Client: A tryptophan in a loop stands out at this site, alongside a sheet bearing aromatic and charged side chains. The target is [ribosomal protein bS18]-alanine N-acetyltransferase from an Acidobacteriota bacterium.

Its sequence is: MKTKADLEISDATADDLDAIHTLEVSCFPAPWRRDFFESELQGDSRLHLVARRDGSVVAYVFAMWFFDEMHVNKIAVAESERRKGIADALMDRCLEFARTNGISTVSLEVRQSNSGAQAFYEHLDFEPTYIRPRYYPDGEAAVVMVRHLPW

The starting 71-residue minibinder is: QKISYLLVVKDVMLELFQQKKKYGDQLNSKDFLREQLKKWLDEKGIFTKKQIEKLLMAFDLNPETFAEIFQ

Folding the sequences together gives this model.
């Protein structure tokens, strides 16, 4: 079983779109459309990363930022690659980017039912703040989680 | 604690999206979405006009993909 030390993390490019969208469809019941990922890749004030193992995209994160705030819009890890520290490595890169670019808060949404993801983010010092009712297409609420970064 | 601009924008966008049944086909208009979002953000009183324009540009207000923001 490969470790996260064998991962390559780099900026996502248009060449990654098919792989990203394939993972998105496999990971989420209501996946983003491919053209929305394409639009996001063209956006300013963005941080888009892929993690590769042996040349294959196994995870990605799409984030945006505005002034001193960052919001993680999507993060996914291939099911066969979970519990190997990949999401942690991607989030570490987002947090390091935030620190070096004067970003003082990072936020995200997580399904209220997804206690595993909530615990993962709490381990990374995100705290739940409030609930957005009927946030997801199936009607599930989102927990908004925020981490404050020291200066 | 500082007010989060991105979280407020997403809250306003979610509120507008959830009124889709009330507004009907008007929410299929990019111009309508832009004007309503601009109005509601201005009413929050925490954004300058320039900040609102930058936020409106950052969030692609395409009626066909508007729902993707909440996934």
């Amino acid at each position: 079983m490969k470790t996260k030390a064998d991962l390559e993390i780099s900026d996502a490019t248009a060449d990654d779109l098919d792989a990203i969208h394939t993972l998105e469809v496999s990971c989420f019941p209501a996946p983003w459309r491919r053209d929305f990922f394409e639009s996001e890749l063209q956006g300013d004030s963005r941080l888009h990363l892929v993690a590769r193992r042996d040349g294959s995209v196994v995870a990605y994160v799409f984030a945006m930022w505005f002034f001193d705030e960052m919001h993680v819009n999507k993060i996914a890890v291939a099911e066969s690659e979970r519990r190997k520290g990949i999401a942690d490595a991607l989030m570490d890169r987002c947090l390091e980017f935030a620190r070096t670019n004067g970003i003082s808060t990072v936020s995200l949404e997580v399904r209220q039912s997804n206690s595993g993801a909530q615990a993962f983010y709490e381990h990374l010092d995100f705290e739940p703040t409030y609930i957005r009712p009927r946030y997801y297409p199936d009607g599930e609420a989102a927990v908004v989680m925020v981490r404050h970064l020291p200066w | 604690q500082k007010i989060s601009y991105l979280l407020v924008v997403k809250d306003v966008m979610l509120e507008l999206f959830q009124q889709k049944k009330k507004y009907g086909d008007q929410l299929n208009s990019k111009d309508f979405l832009r004007e309503q979002l601009k109005k509601w953000l201005d009413e929050k009183g925490i954004f300058t006009k320039k900040q609102i324009e930058k936020l409106l540009m950052a969030f692609d207000l395409n009626p066909e993909t508007f729902a993707e923001i909440f996934q």

How do they fit together?

Consultant: The binder's first helix meets the target's sheet and the loop carrying Tyr135, helix 3 lies by target Met64 and Phe66, and helix 4 reaches that tryptophan, Trp32. All structures and outcomes here are computed predictions, untested by experiment. Each round alters the parent, the best binder so far.

Client: What about Tyr5→Glu in helix 1 with Phe59→Leu in helix 3?

Consultant: The pair scores below the parent. Tyr5 originally rests against target Phe66 and Phe67, and Phe59 against target Met64. Losing aromatic cover on this greasy patch may be the cost, but the variant cannot be placed reliably, and neither substitution is isolated.

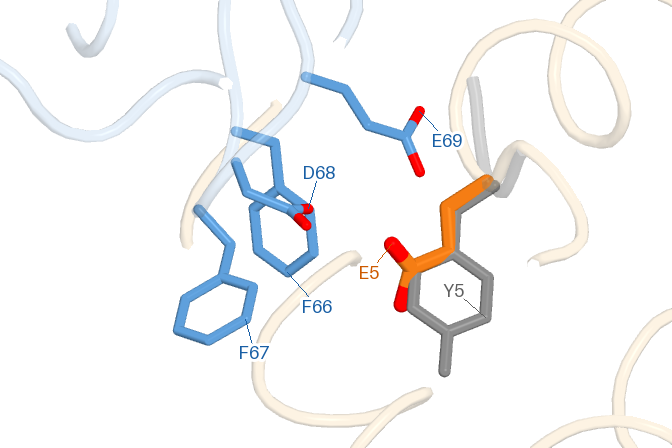
Tyr5→Glu near target Phe66, Phe67 and Glu69, with the old side chain gray, the new one orange and target residues blue. Throughout, dashed lines are the polar contacts of just the one model drawn; a bond that most other predictions lack is treated as absent in the text.

Client: And Ile3→Lys in the opening loop with Lys54→Phe in helix 3?

Consultant: Together they are predicted to stabilize the complex, and both carry forward. Position 3 only grazes target Glu69 either way. Lys54 hardly reaches target Phe66, whereas Phe54 settles against Phe67. Binder Met57 also gains target Phe66, and binder Asn62 gains Glu40 and Arg46, so the benefit has several possible sources.

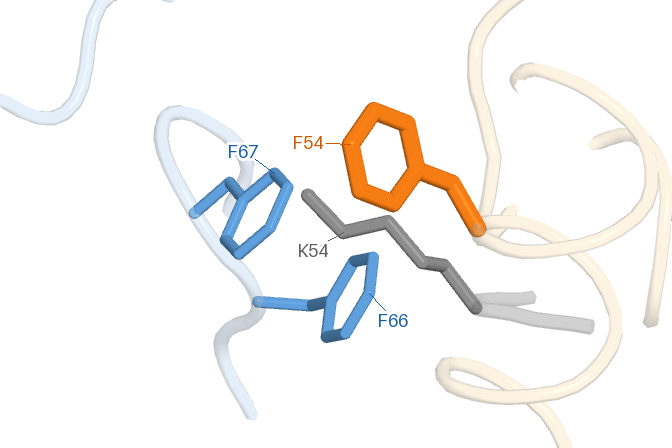
Lys54→Phe beside target Phe66 and Phe67, with the old binder laid onto the new pose.

Client: What does the binder's own Phe66→Tyr do in helix 4?

Consultant: It scores above the parent and is kept. The ring's contact with target Met64 actually fades, while binder Glu68 gains a hydrogen bond to the backbone of target Arg33. The added hydroxyl may shift how the helix sits, but its own contacts don't explain the gain.

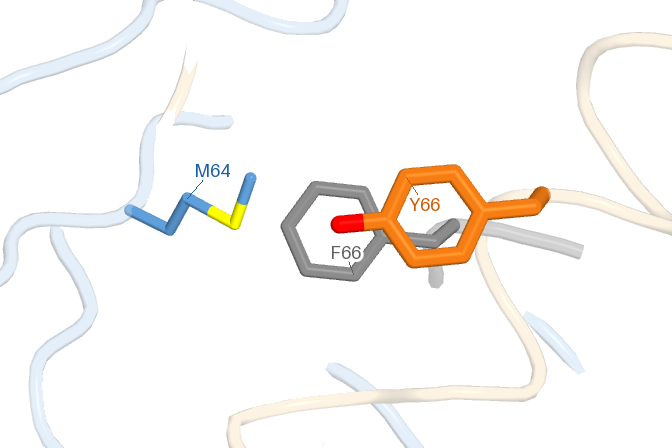
Binder Phe66→Tyr beside target Met64.

Client: How about Lys10→Arg with Asp11→Glu in helix 1?

Consultant: That scores far below the parent, with no dependable binding pose. Lys10 normally forms a salt bridge with target Glu109 and hydrogen bonds with His71 and Tyr135. Asp11 pairs with target Arg132 and hydrogen-bonds to Tyr130. Both charges are preserved, so this network probably depends on side-chain length and shape at one or both positions.

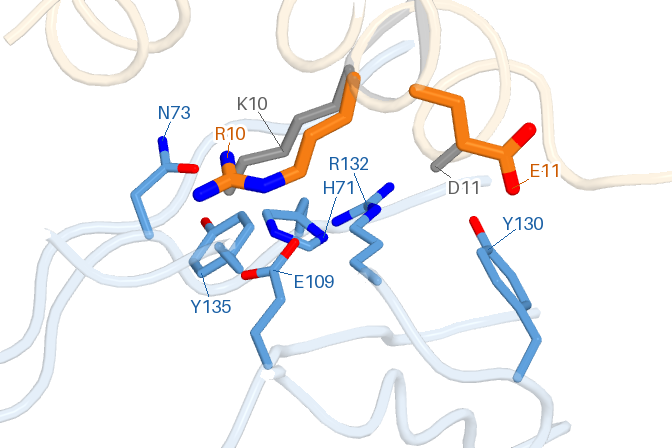
Lys10→Arg and Asp11→Glu among target His71, Glu109, Tyr130, Arg132 and Tyr135, with the variant laid onto the earlier pose.

Client: And Lys3→Tyr in the opening loop with Leu7→Gln in helix 1?

Consultant: They are predicted to destabilize the complex greatly. Position 3 goes from no lasting contact to brushing target Glu69. Leu7 nestles against target Ser107 and Val144, while glutamine instead hydrogen-bonds to His71, Ser107 and Arg132. Those bonds may not repay the lost hydrophobic fit and the cost of stripping water from an amide, though Tyr3 could contribute.

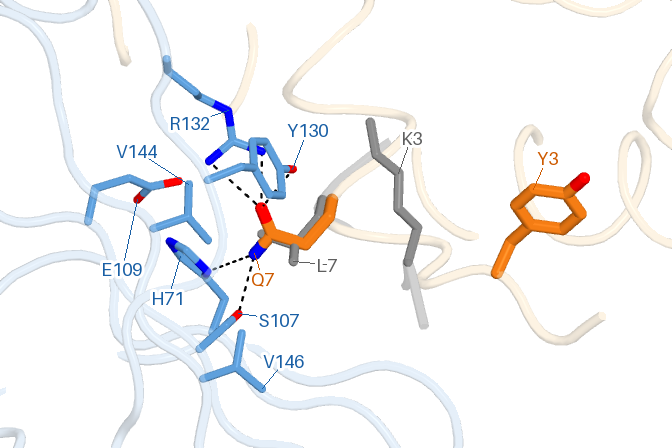
Leu7→Gln and Lys3→Tyr, with target His71, Ser107, Arg132 and Val144.

Client: What happens with Asp11→Ala in helix 1 and Glu68→Phe in helix 4?

Consultant: The variant scores far below the parent, and its placement is uncertain. Alanine cannot make Asp11's bonds to target Tyr130 and Arg132. Glu68 lies against target Trp32 and Phe36 and forms a salt bridge with Arg33, which phenylalanine cannot supply. Either loss could matter.

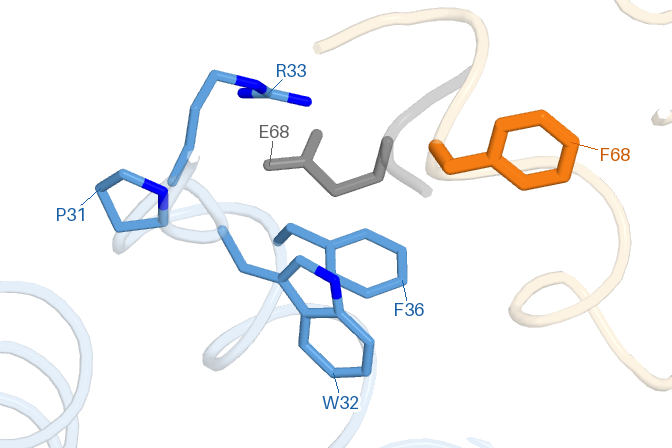
Glu68→Phe near target Trp32, Arg33 and Phe36, with the variant laid onto the earlier pose.

Client: And Glu68→Asp alone?

Consultant: It is predicted to destabilize the complex. The shorter acid keeps the salt bridge to target Arg33 and the contact with Phe36, but loses Trp32 and the bond to Arg33's backbone. A carboxylate held closer to the helix may sit awkwardly here; the lost contacts need not be the cause.

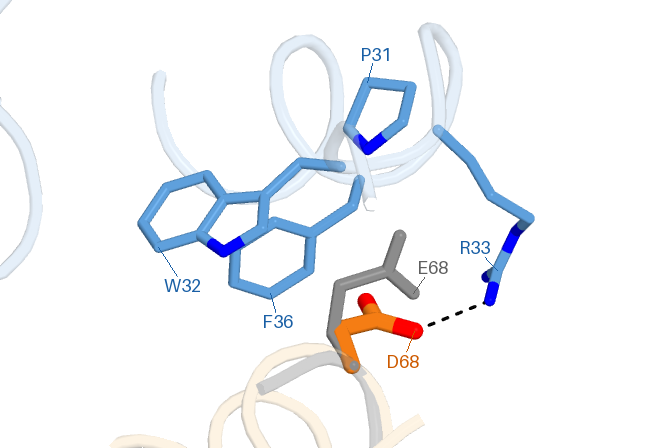
Glu68→Asp near target Trp32, Arg33 and Phe36.

Client: What about Asn62→Ala, in the loop before helix 4?

Consultant: This scores above the parent and replaces it. Asparagine's hydrogen bond to target Glu40 disappears, and alanine only skims Arg46 and Met64. However, binder Leu61 now meets target Phe66, and binder Pro63 meets target Phe36 and Glu40. A smaller side chain plausibly lets its neighbours settle closer.

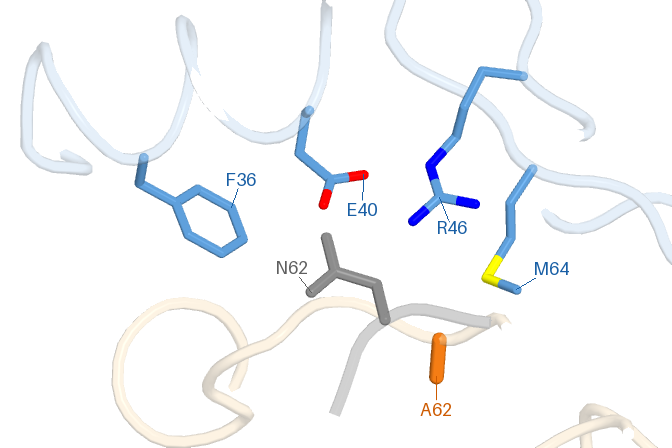
Asn62→Ala among target Phe36, Glu40, Arg46 and Met64.

Client: How does Leu14→Arg fare in helix 1?

Consultant: It scores below the parent. Leucine lies against target Arg132 and Tyr135. Arginine keeps both and adds a hydrogen bond to Pro133's backbone, but putting a positive charge beside Arg132 may cost more than that bond returns.

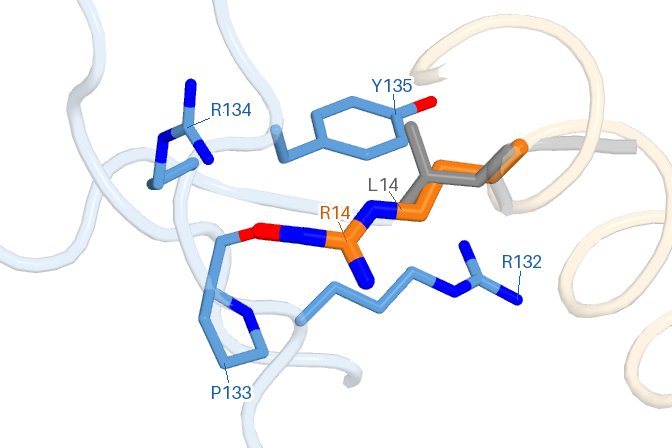
Leu14→Arg beside target Arg132, Pro133, Arg134 and Tyr135.

Client: And Phe70→Glu in helix 4?

Consultant: That is predicted to destabilize the complex severely. Phenylalanine leans on target Tyr135, whereas glutamate merely brushes Pro137. Binder Gln18 also loses its hydrogen bonds to the backbone of target Pro133 and Arg134, suggesting that the ring helps seat the binder against this whole loop.

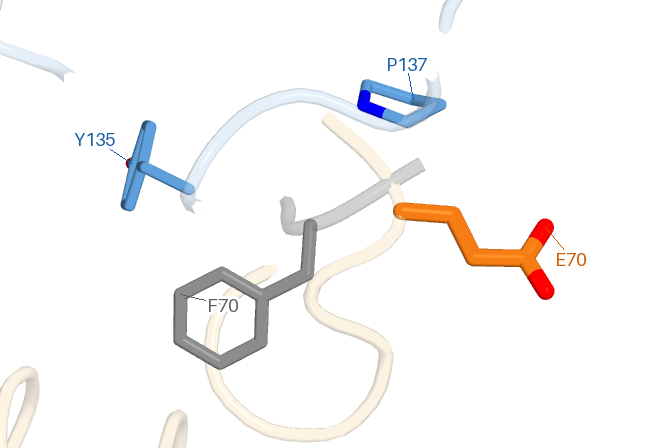
Phe70→Glu near target Tyr135 and Pro137.

Client: What does Lys10→Leu do in helix 1?

Consultant: The design scores below the parent. Leucine touches target His71 but gives up lysine's salt bridge to Glu109 and hydrogen bonds to His71 and Tyr135. Removing a positive charge near target Arg132 apparently fails to compensate.

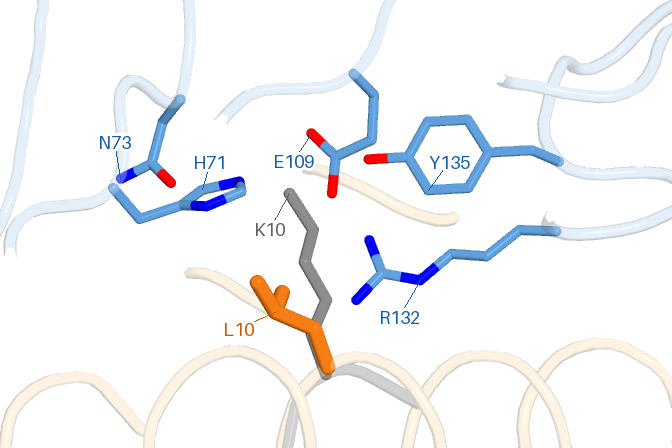
Lys10→Leu among target His71, Glu109, Arg132 and Tyr135.

Client: What about Lys21→Glu, in the loop after helix 1, with Phe54→Lys in helix 3?

Consultant: The combination is predicted to stabilize the complex and becomes the parent. Position 21 has no persistent target contact before or after. The restored Lys54 lies against target Phe66 as well as Phe67, presumably using its long hydrocarbon stem, so a ring seems unnecessary there. Glu21 might act through overall charge, but the two effects cannot be separated.

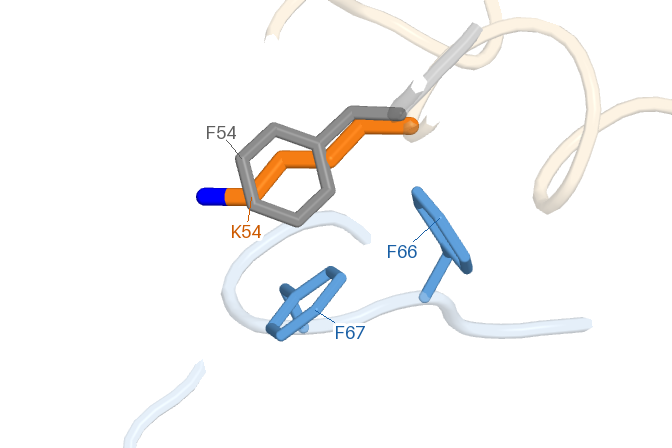
Phe54→Lys beside target Phe66 and Phe67.

Client: And Thr65→Arg with Ile69→Val, both in helix 4?

Consultant: These score below the parent. Thr65 sits against target Phe36, while arginine loses that contact and approaches the likewise positive Arg33. Trimming Ile69 to valine loosens its contact with target Trp32. Repulsion, poorer packing or both could be responsible.

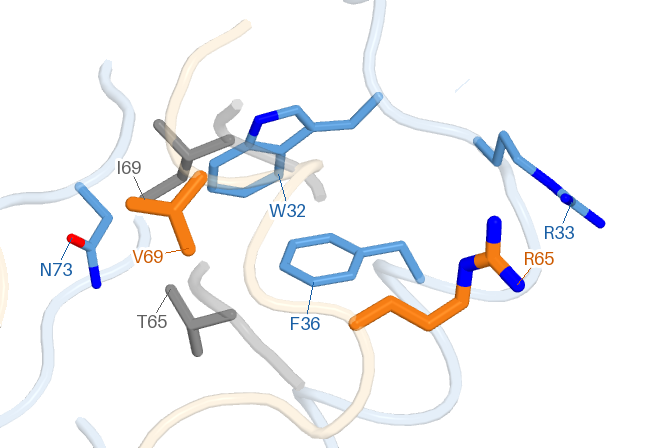
Thr65→Arg and Ile69→Val near target Trp32, Arg33 and Phe36, with the old binder laid onto the new pose.

Client: How about Lys30→His in helix 2?

Consultant: It scores about level with the parent, which stays. Neither side chain makes lasting contact with the target, consistent with a position outside the interface.

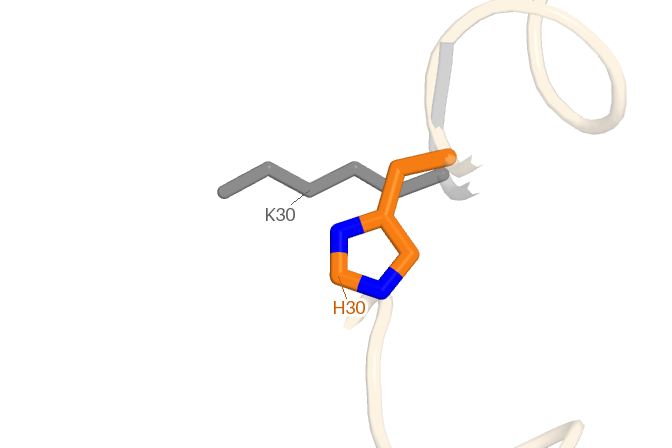
Lys30→His, with no target residue close enough to be drawn.

Client: And Gln26→Lys, in the loop before helix 2?

Consultant: Predicted stability is essentially unchanged, and the substitution is not kept. Neither residue engages the target steadily. Binder Lys54 slips off target Phe66 without evident cost.

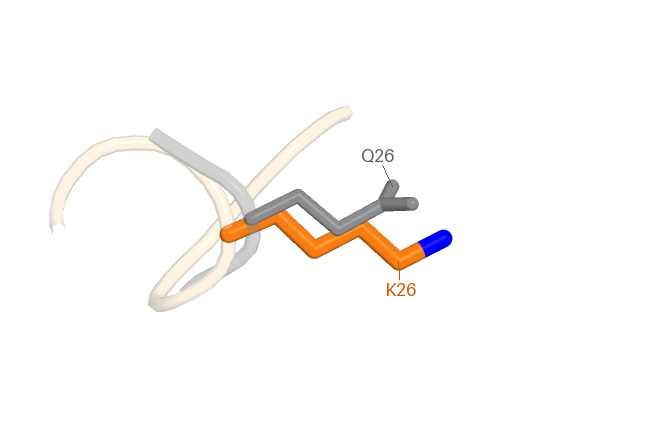
Gln26→Lys, with no target residue near enough to be shown.

Client: What happens with Leu7→Arg in helix 1 and Phe70→Tyr in helix 4?

Consultant: They score far below the parent. Arg7 keeps the backbone hydrogen bond to target Arg132 but leaves Ser107 and Val144 for Tyr130. Tyr70 retains little of phenylalanine's contact with target Tyr135. Each adds polarity where a nonpolar side chain fitted, which may explain the drop, though their shares are unknown.

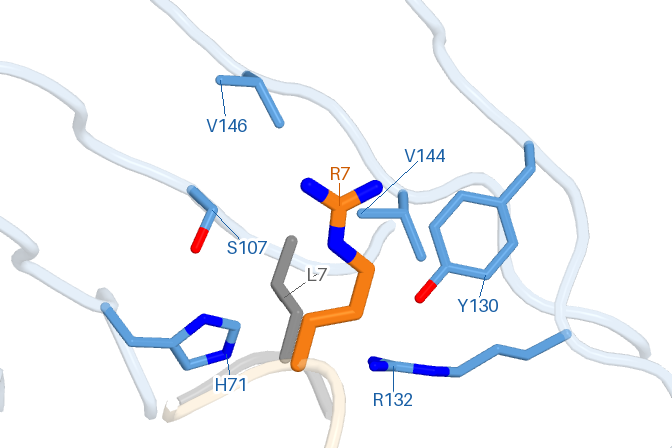
Leu7→Arg among target Ser107, Tyr130, Arg132 and Val144.

Client: And Leu6→Tyr in helix 1?

Consultant: It is predicted to destabilize the complex sharply. Leucine fits against target Phe66, Glu69 and Met70. Tyrosine preserves the backbone hydrogen bond to Glu69 but lies against Met64 and His71 instead, suggesting that the ring is too bulky for leucine's niche.

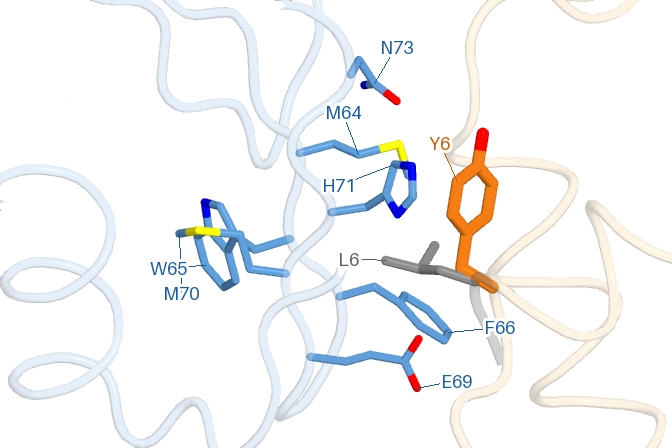
Leu6→Tyr among target Met64, Phe66, Glu69, Met70 and His71.

Client: What does Glu68→Gly do in helix 4?

Consultant: It scores roughly even with the parent, so glutamate stays. Glycine loses the bonds to target Arg33 and scarcely reaches Trp32 and Phe36. New contacts, including a hydrogen bond from binder Thr65 to target Glu40, may compensate. Glutamate's contacts therefore look dispensable, and their loss alone cannot explain the aspartate result.

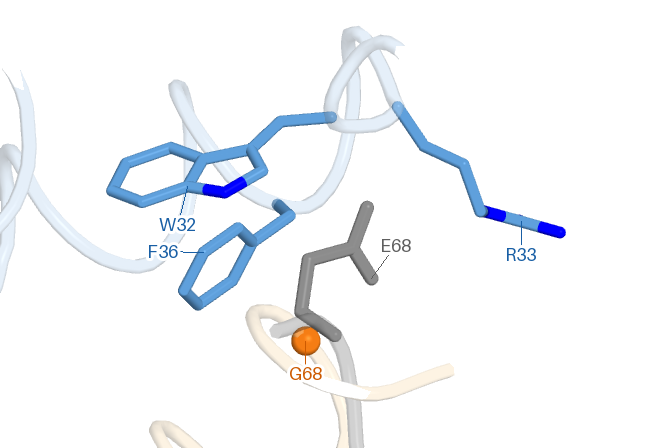
Glu68→Gly near target Trp32, Arg33 and Phe36.

Client: Which design comes out best overall?

Consultant: The one carrying Ile3→Lys, Lys21→Glu, Asn62→Ala and Phe66→Tyr, with position 54 back at lysine. It scores far above the start, and its interface is predicted with confidence.

Its sequence is: QKKSYLLVVKDVMLELFQQKEKYGDQLNSKDFLREQLKKWLDEKGIFTKKQIEKLLMAFDLAPETYAEIFQ

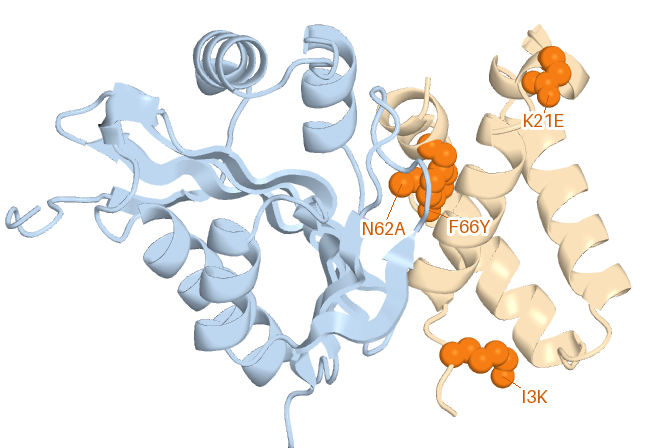
The whole final complex, with the target pale blue, the binder pale orange and side chains that differ from the start as orange spheres.

Client: So what does this target want from a binder?

Consultant: The predictions favor well-fitted nonpolar side chains around a precise charged network. That means binder Leu6 against target Phe66 and Met70, Leu14 and Phe70 against target Tyr135, and Lys10 reaching target Glu109. Evidence from paired substitutions, which is less direct, supports Leu7 by target Val144, Asp11 by target Arg132, aromatic rings at binder positions 5 and 59, and Thr65 and Ile69 by target Phe36 and Trp32.

They also favor a small alanine at binder position 62 and tyrosine at 66. Position 68 accepts glutamate or glycine better than aspartate, and positions 26 and 30 tolerate the changes tried. They disfavor a bulky ring at 6, an acid at 70, added positive charge beside the target's arginines, and giving up a snug leucine for extra hydrogen bonds.